User: The target is a GNAT family acetyltransferase from Clostridia: MAMIDPNGIMPLNFFKYKGVYTGQHNGMRYMLKQTGEKPDLKLSACVWRGPYASCAVKEEDKTTEIFELTEDGRLAAVEWIRQQYESRLDYWKAAPSIKDAVPIVHE

The starting nanobody is: EVQLLESGGGLVQPGGSLRLSCAASGFTISKYDISWVRQAPGKGPEWVSGIYPRYRKTYYADSVKGRFTISRDNSKNTLYLQMNSLRAEDTAVYYCARDDYDDEYDDDLGDYRGQGTLVTVSS

Predicted complex (target, then binder):
């Protein structure tokens, strides 16, 4: 079974009805959700280094790719997330735990 | 013609149970991704649960996981939703919705749906 398995991720209809799926793997956080406007709805895949939730992370620290809102698109999005993890292993492993995280104080 | 007919809704107290049915005609229910979707007054549709026929796998929204069970009876061409431990926030019109992977998505609860069945959870 793949490390991030499409059958372990919510099915296409979940996203068609505006479901938001988040997960994590060894320091990488990720999110799948519907994006865009009718009739051009798409599936957004986004990854970032934990431990913070998406809303606490600057957009410049996120990597996002857009896929078709179809089953083929869902499968491609999951594969893209796996590739993001595998391409930057040390970066993800360096993510602090939530209890070790410190705020940025000089801004 | 493709038709879906939801039934089994009603008024129930918090903590109660209901079983919803979705009778399908015009297609074989076991061959399609079928979902339960609900719409509370004044809100957009919310996906609740789905059955994925290729791997006989079922999925649930986090808000209902452990309380709701989706199932089907292929001999009756019918989908079910067993709802236990009902809460006030479960109050909604419940629809079953079929989606063809190749068809254009519609905000009116997917490609095909019935008229819905009202579930009211009130103390």
């Amino acid at each position: 079974m793949a490390m991030i398995d499409p059958n372990g991720i919510m099915p296409l209809n979940f996203f068609k009805y505006k479901g938001v799926y988040t997960g994590q793997h060894n320091g990488m956080r990720y999110m799948l959700k519907q994006t865009g406007e009718k009739p051009d709805l798409k599936l957004s895949a986004c990854v970032w280094r934990g431990p913070y939730a998406s809303c606490a992370v600057k957009e410049e620290d996120k990597t996002t790719e857009i896929f078709e809102l179809t089953e083929d698109g869902r499968l491609a999005a999951v594969e893209w997330i796996r590739q993001q993890y595998e391409s930057r292993l040390d970066y993800w492993k360096a993510a602090p735990s939530i209890k070790d995280a410190v705020p940025i104080v000089h801004e | 013609e493709v038709q879906l007919l939801e039934s089994g809704g009603g008024l129930v107290q918090p903590g109660g149970s209901l079983r919803l049915s979705c009778a399908a005609s015009g297609f074989t229910i076991s061959k399609y991704d079928i979902s339960w979707v609900r719409q509370a007054p004044g809100k957009g549709p919310e996906w609740v649960s789905g059955i994925y026929p290729r791997y006989r796998k079922t999925y649930y929204a986090d808000s209902v996981k452990g309380r709701f069970t989706i199932s089907r009876d292929n001999s009756k061409n019918t989908l079910y939703l067993q709802m236990n431990s009902l809460r006030a926030e479960d109050t909604a019109v419940y629809y079953c919705a079929r989606d063809d992977y190749d068809d254009e998505y519609d905000d009116d609860l997917g490609d095909y749906r019935g008229q819905g069945t009202l579930v009211t959870v009130s103390s």

Advisor: All structures and binding changes here are computed predictions, not laboratory measurements.

User: Numbering each chain sequentially, what's the verdict on Y59D/D106I in the binder?

Advisor: Unfavourable, with weaker predicted binding. The binder's Y59, in CDR2, hydrogen-bonds to the backbone of target N7 and lies against M10 and P11, while its D106, in CDR3, only grazes target K38. The variant cannot be placed reliably on the target. Aspartate is probably too short to replace the ring, though the two substitutions aren't separated. The starting design remains the reference.

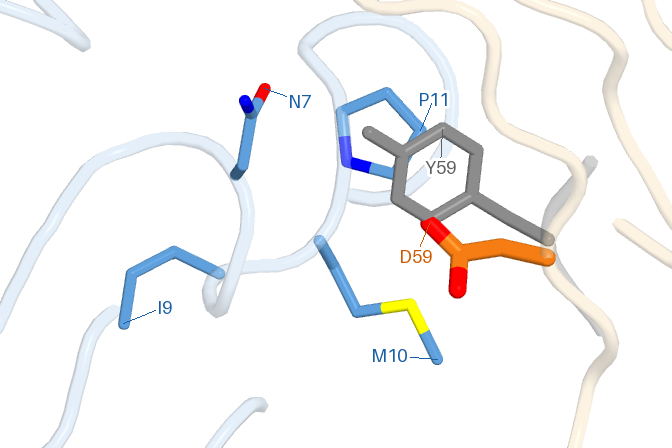
Y59D near target N7, M10 and P11, with the old side chain gray, the new one orange and target residues blue. Only one of the repeated predictions is pictured each time, with dashes for its possible hydrogen bonds; only those that persist from model to model count as bonds in the text.

User: What's the binding outcome of K57R/L109P?

Advisor: A predicted improvement, making this the new reference. In CDR2, R57 keeps lysine's hydrogen bond to the backbone of target N7 and also packs against that residue, plausibly through its broad guanidinium group. In CDR3, P109 gives up leucine's backbone hydrogen bond to target Y17. Either substitution could account for the gain.

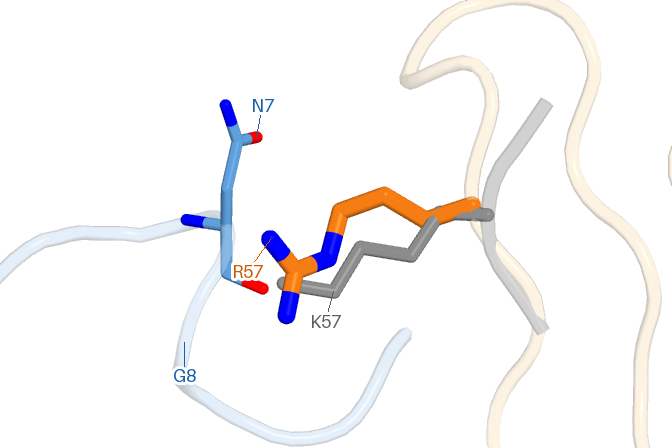
K57R beside target N7 and G8.

User: Is S35K/G110L predicted to improve on the reference?

Advisor: No, it's a large step backward. The binder's S35, in CDR1, hydrogen-bonds to target N13, while G110 in CDR3 has no stable contact. No trustworthy complex emerges for the variant. Both substitutions add bulk, so crowding is possible at either site.

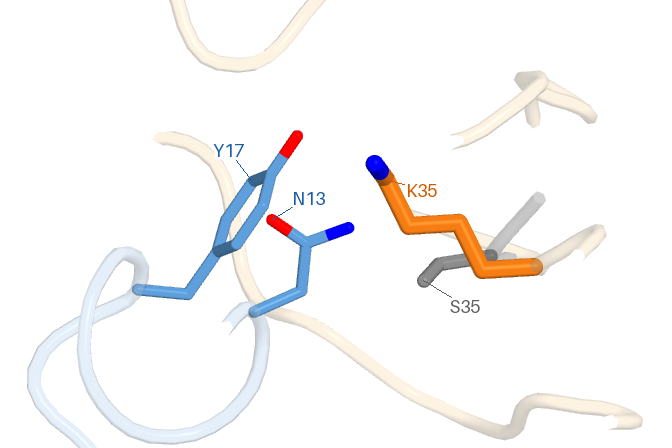
S35K beside target N13 and Y17.

User: Would S35K/D107E bind less well than the reference?

Advisor: No, it's expected to bind about as well. K35 keeps the hydrogen bond to target N13 and adds packing against N13 and Y17, while CDR3 position 107 stays unengaged. The binder's D111 gains a hydrogen bond to target Y17, but its D99 loses a salt bridge to target K16. Since lysine fits here, G110L looks the likelier problem in the previous variant.

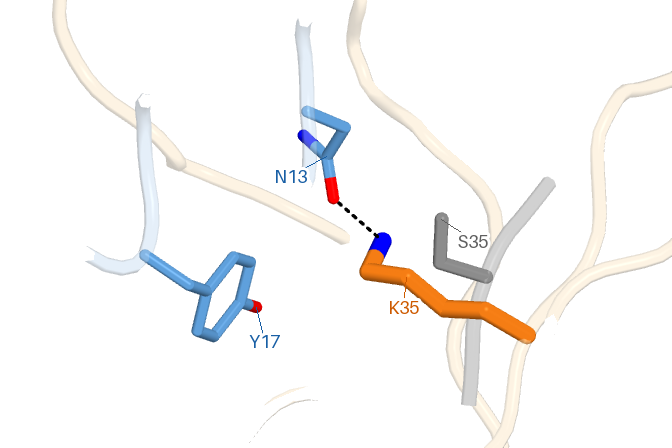
S35K with target N13 and Y17.

User: What's the verdict on Y59L/D103F?

Advisor: Very unfavourable, with much weaker predicted binding and no dependable binding geometry. Leucine cannot make tyrosine's hydrogen bond to the backbone of target N7. The binder's D103, in CDR3, has no lasting contact to lose, but phenylalanine there may still contribute to the drop.

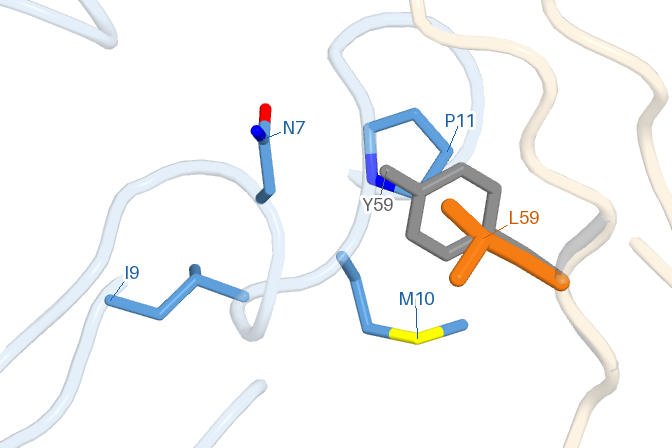
Y59L, laid onto the earlier design's pose, near target N7, M10 and P11.

User: What's the binding outcome of Y59P alone?

Advisor: A predicted reduction, and the binder's placement becomes uncertain. Proline offers neither a hydroxyl for target N7 nor an aromatic face for M10 and P11, and it may distort the binder's backbone too.

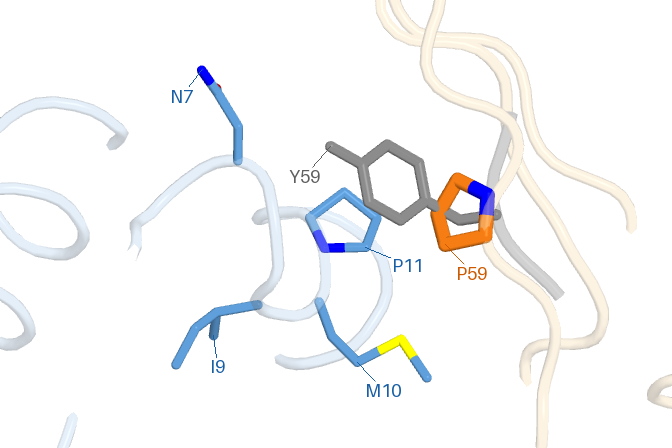
Y59P near target N7, M10 and P11.

User: Is D103Q predicted to be an improvement?

Advisor: No, roughly equal. Neither aspartate nor glutamine holds a contact with the target from this CDR3 position, so the charge seems to matter little. The reference stays.

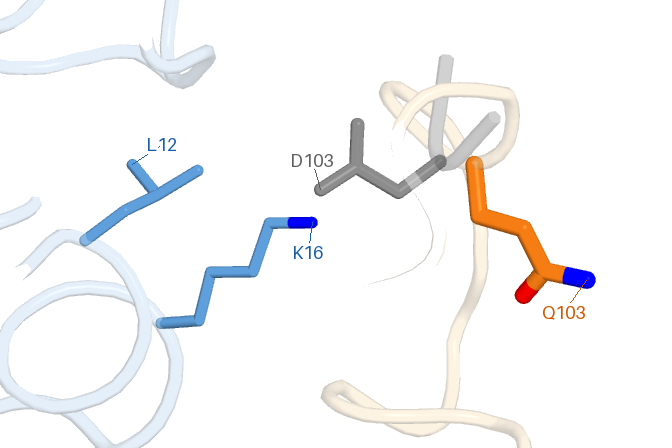
D103Q with target L12 and K16.

User: Would P109A bind less well?

Advisor: No, about as well in the model. Alanine, like proline, makes no consistent contact here, which suggests that CDR3 doesn't depend on proline's rigid ring.

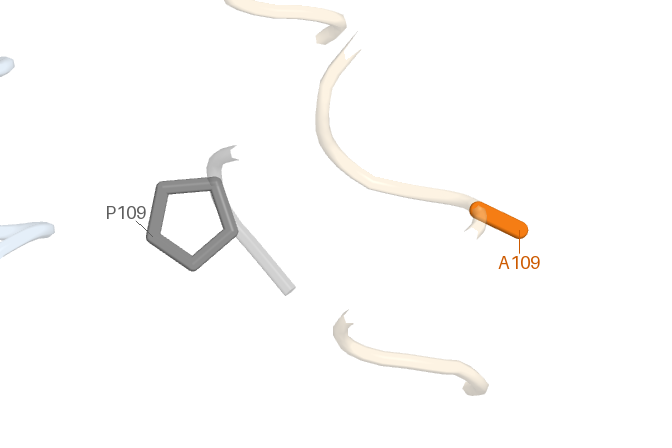
P109A, with the old binder laid onto the new pose and no target residue close enough to draw.

User: What's the verdict on D103E/P109F?

Advisor: Neutral: predicted binding is essentially unchanged. Both positions gain contacts, E103 a backbone hydrogen bond with target K16 and F109 packing against target Y17. The binder also shifts on the target, which may offset these additions. Neither substitution is kept.

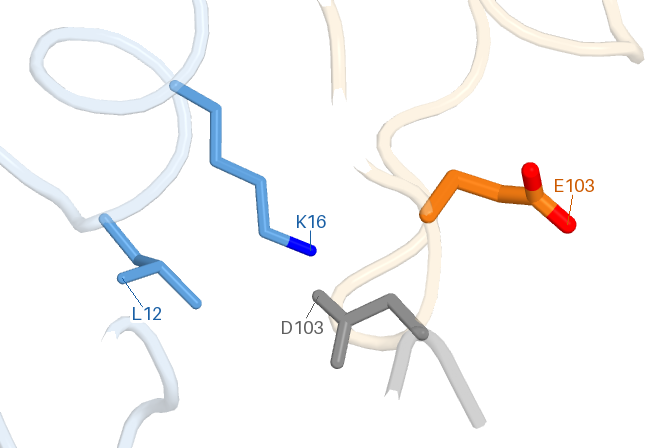
D103E with target L12 and K16.

User: What's the binding outcome of R54Y/Y59T?

Advisor: A large predicted reduction, with no reliable docking. In the reference, CDR2's R54 only brushes target E71 and L75, whereas Y59 engages target N7, M10 and P11. Threonine has a hydroxyl but probably lacks the reach. This pair alone can't apportion the loss.

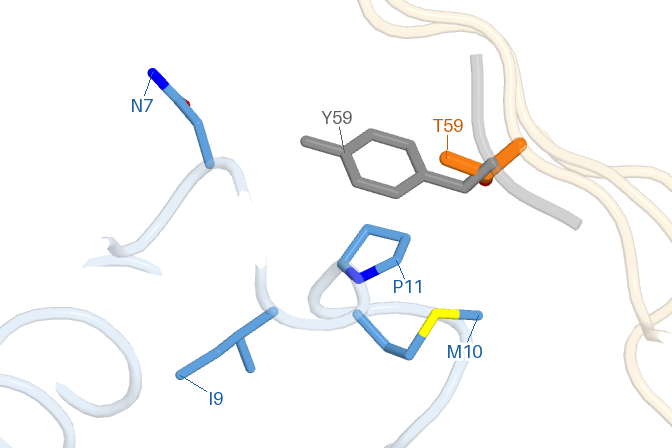
Y59T near target N7, M10 and P11.

User: Is Y55L/D99H predicted to beat the reference?

Advisor: No, they're roughly equal. In CDR2, Y55 packs against target N7 and E71 and hydrogen-bonds to E71 and R74, while leucine merely skims N7. In CDR3, H99 trades the salt bridge to target K16 for a hydrogen bond to N13. New contacts from binder D107 to target P39, and binder D111 to target Y17, may balance the losses.

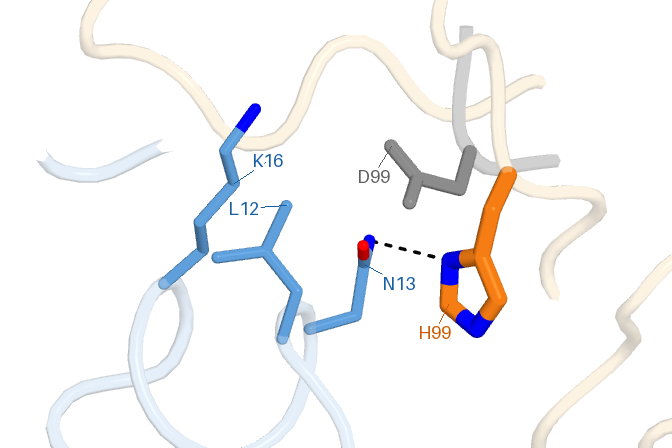
D99H among target L12, N13 and K16.

User: Would Y59I/G110F bind less well?

Advisor: Yes, far less well by prediction, and the model finds no convincing arrangement. Isoleucine lacks the ring and hydroxyl that Y59 presents to target N7, M10 and P11. The binder's G110 has no firm contact, yet both variants replacing it fare very poorly, so its small size or flexibility may matter.

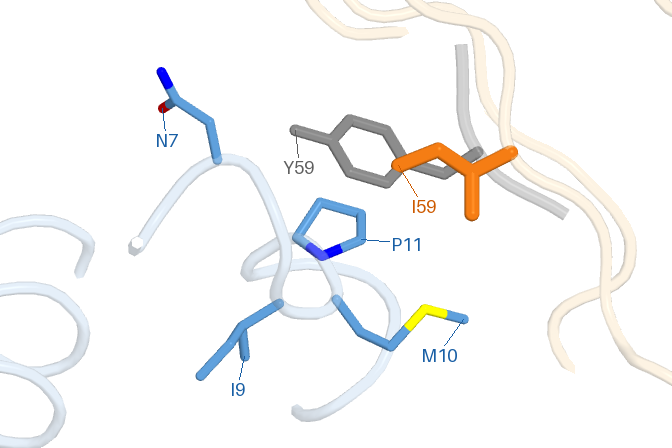
Y59I near target N7, M10 and P11.

User: What's the verdict on Y59H?

Advisor: Unfavourable, with weaker modelled binding. Histidine still rests on target M10 and P11 but misses the hydrogen bond to the N7 backbone, and the binder's Y55 loses its hydrogen bonds to target E71 and R74. An aromatic ring seems enough to preserve the packing, while the bond probably needs tyrosine's length.

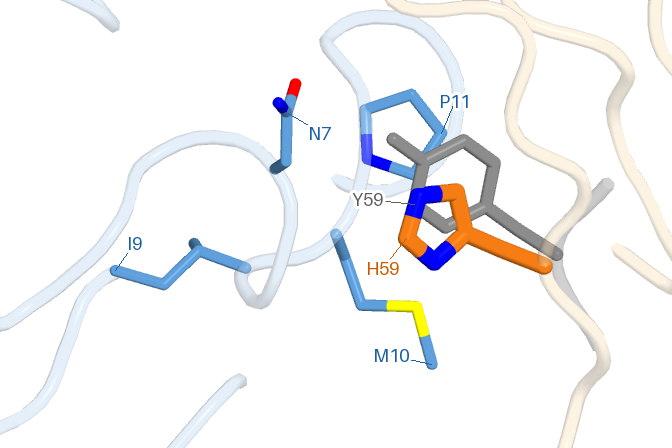
Y59H near target N7, M10 and P11.

User: What's the binding outcome of Y52F/R57K?

Advisor: A predicted reduction. In CDR2, F52 packs against target P11 as tyrosine does, but K57 only grazes target N7 and G8, losing arginine's hydrogen bond and packing. That points to R57K, although the missing hydroxyl at position 52 isn't ruled out.

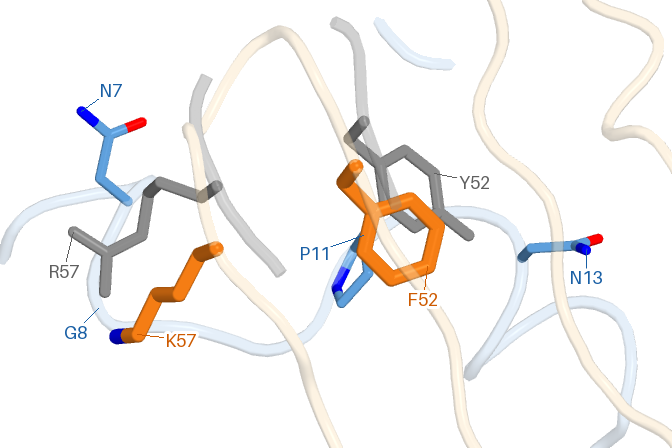
Y52F/R57K with target N7, G8, P11 and N13.

User: Is Y59T by itself predicted to be an improvement?

Advisor: No, a step backward, with no well-defined complex. Removing the tyrosine that meets target N7, M10 and P11 is enough to hurt. The drop is smaller than with R54Y/Y59T, suggesting that R54Y adds harm in that pair.

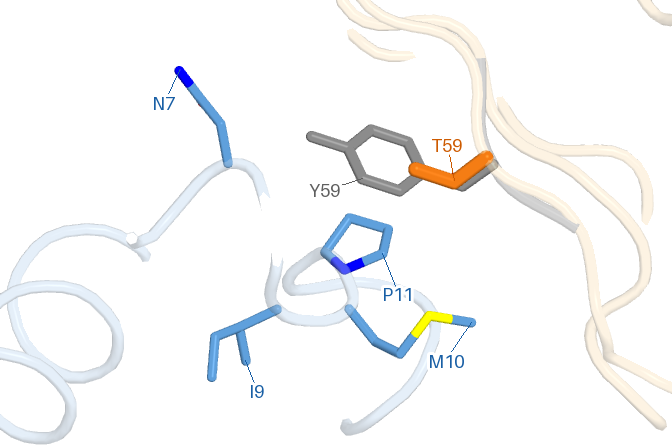
Y59T beside target N7, I9, M10 and P11.

User: Would I34T/Y55R bind less well?

Advisor: No, it's predicted to bind better, and it becomes the reference. R55 keeps the packing against target N7 and replaces tyrosine's hydrogen bonds with a salt bridge to target E71, which may outweigh the nearby positive charge of target R74. Position 34, in CDR1, has no regular contact before or after, though an indirect effect is possible. The hydrogen bond to target N13 passes from binder S35 to D99, which loses its salt bridge to target K16.

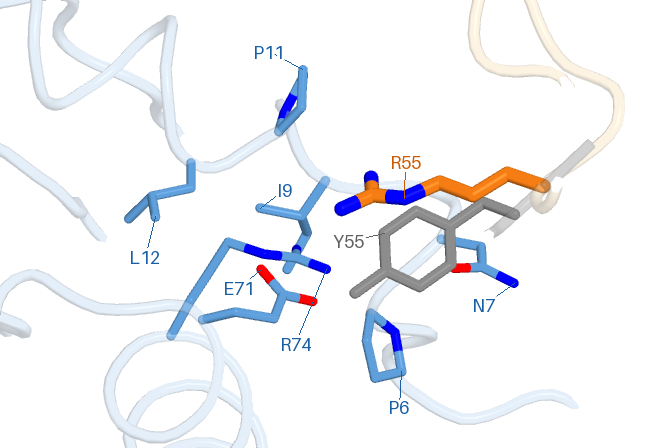
Y55R with target residues including N7, E71 and R74.

User: What's the verdict on Y101A/D106N?

Advisor: Neutral, with no real change in predicted binding. In this reference, CDR3's Y101 has no persistent contact, so trimming it to alanine apparently costs little. Position 106 gains only a glancing touch on target K16. The pair isn't carried forward.

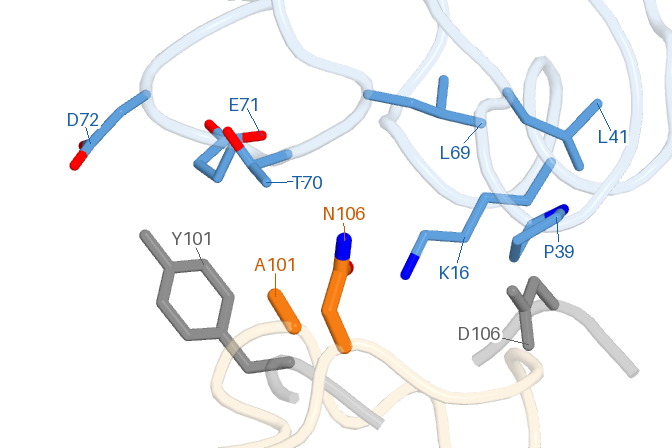
Y101A/D106N with target residues including K16, L41 and E71.

User: What's the binding outcome of R57Y/D100Y?

Advisor: A computed reduction. Y57 still packs against target N7 but drops the hydrogen bond to its backbone. CDR3 position 100 stays at the fringe of target N13 and K16 either way. The lost bond is the more visible explanation, though neither substitution is isolated.

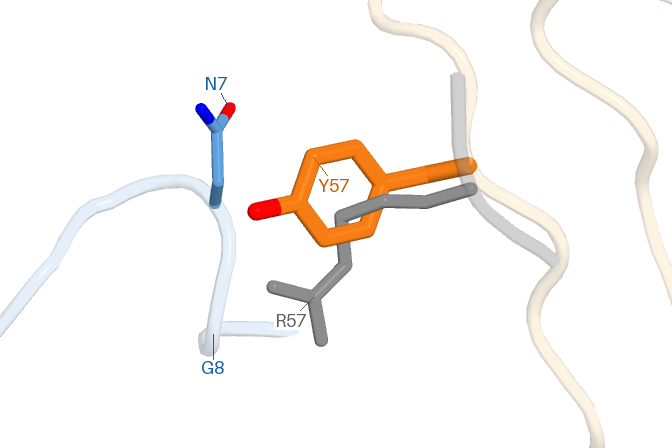
R57Y beside target N7 and G8.

User: Is D100I predicted to improve on the reference?

Advisor: Yes, it's an improvement in the model, and it's kept. Direct contacts don't explain it: D100 hardly reaches target N13 and K16, and I100 has no steady partner. Target N13 now hydrogen-bonds to the backbone of binder G110 instead of to D99, so replacing the charge with a branched hydrophobic group may change how CDR3 settles.

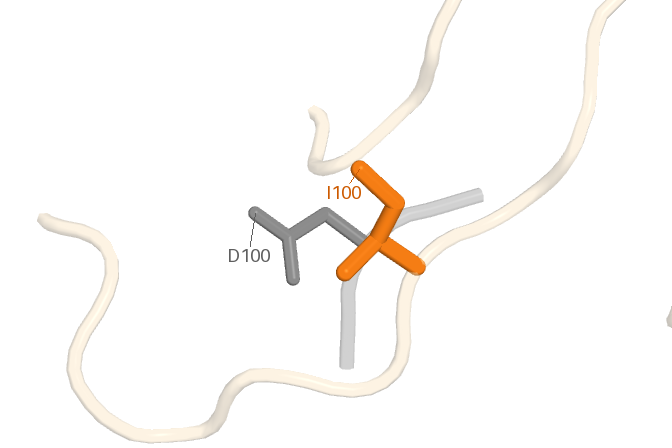
D100I, with no target residue close enough to draw.

User: Which design is best overall?

Advisor: The one carrying I34T/Y55R/K57R/D100I/L109P. Its predicted binding is far better than the starting design's, and its interface is modelled with moderate confidence.

Its sequence is: EVQLLESGGGLVQPGGSLRLSCAASGFTISKYDTSWVRQAPGKGPEWVSGIYPRRRRTYYADSVKGRFTISRDNSKNTLYLQMNSLRAEDTAVYYCARDIYDDEYDDDPGDYRGQGTLVTVSS

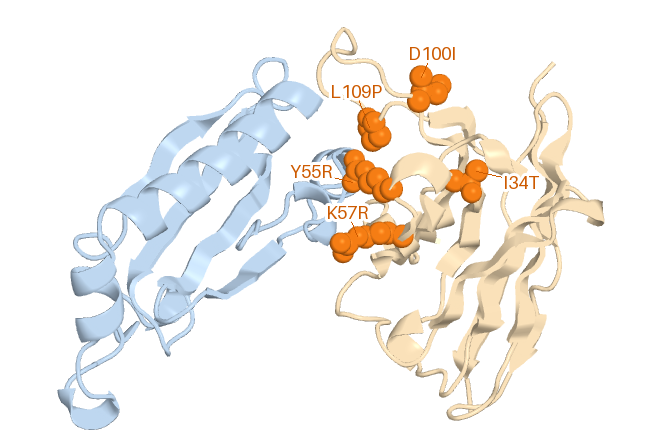
The final complex, with the target pale blue, the binder pale orange and side chains that differ from the start as orange spheres.

User: What does this target want from a binder?

Advisor: The predictions most clearly favour tyrosine at binder position 59, with a ring to cover target M10 and P11 and a hydroxyl to reach the N7 backbone. Nearby, binder Y52 also rests on P11. They favour arginine at 55, opposite target E71, and at 57, near target N7, though each arrives with a second substitution and R57 isn't among the final model's main contacts.

The framework supplies a hydrophobic surface that no variant tests: binder W47 meets target M10, P11, N13, F14 and Y17, and binder V37 and P45 also pack against Y17. In the final CDR3, residues 107 to 111 add packing and polar bonds with the target's N13, K16, Y17 and K38 to L41 loop, including a salt bridge from binder D108 to target K38. Isoleucine is favoured over aspartate at binder position 100, apparently indirectly.

The predictions argue against replacing the binder's Y59 and, less certainly, against swapping out R57 or putting a bulky residue at 110. Extra CDR3 contacts alone don't ensure better predicted binding, so they favour varying that loop while preserving CDR2's hold on target N7, M10 and P11.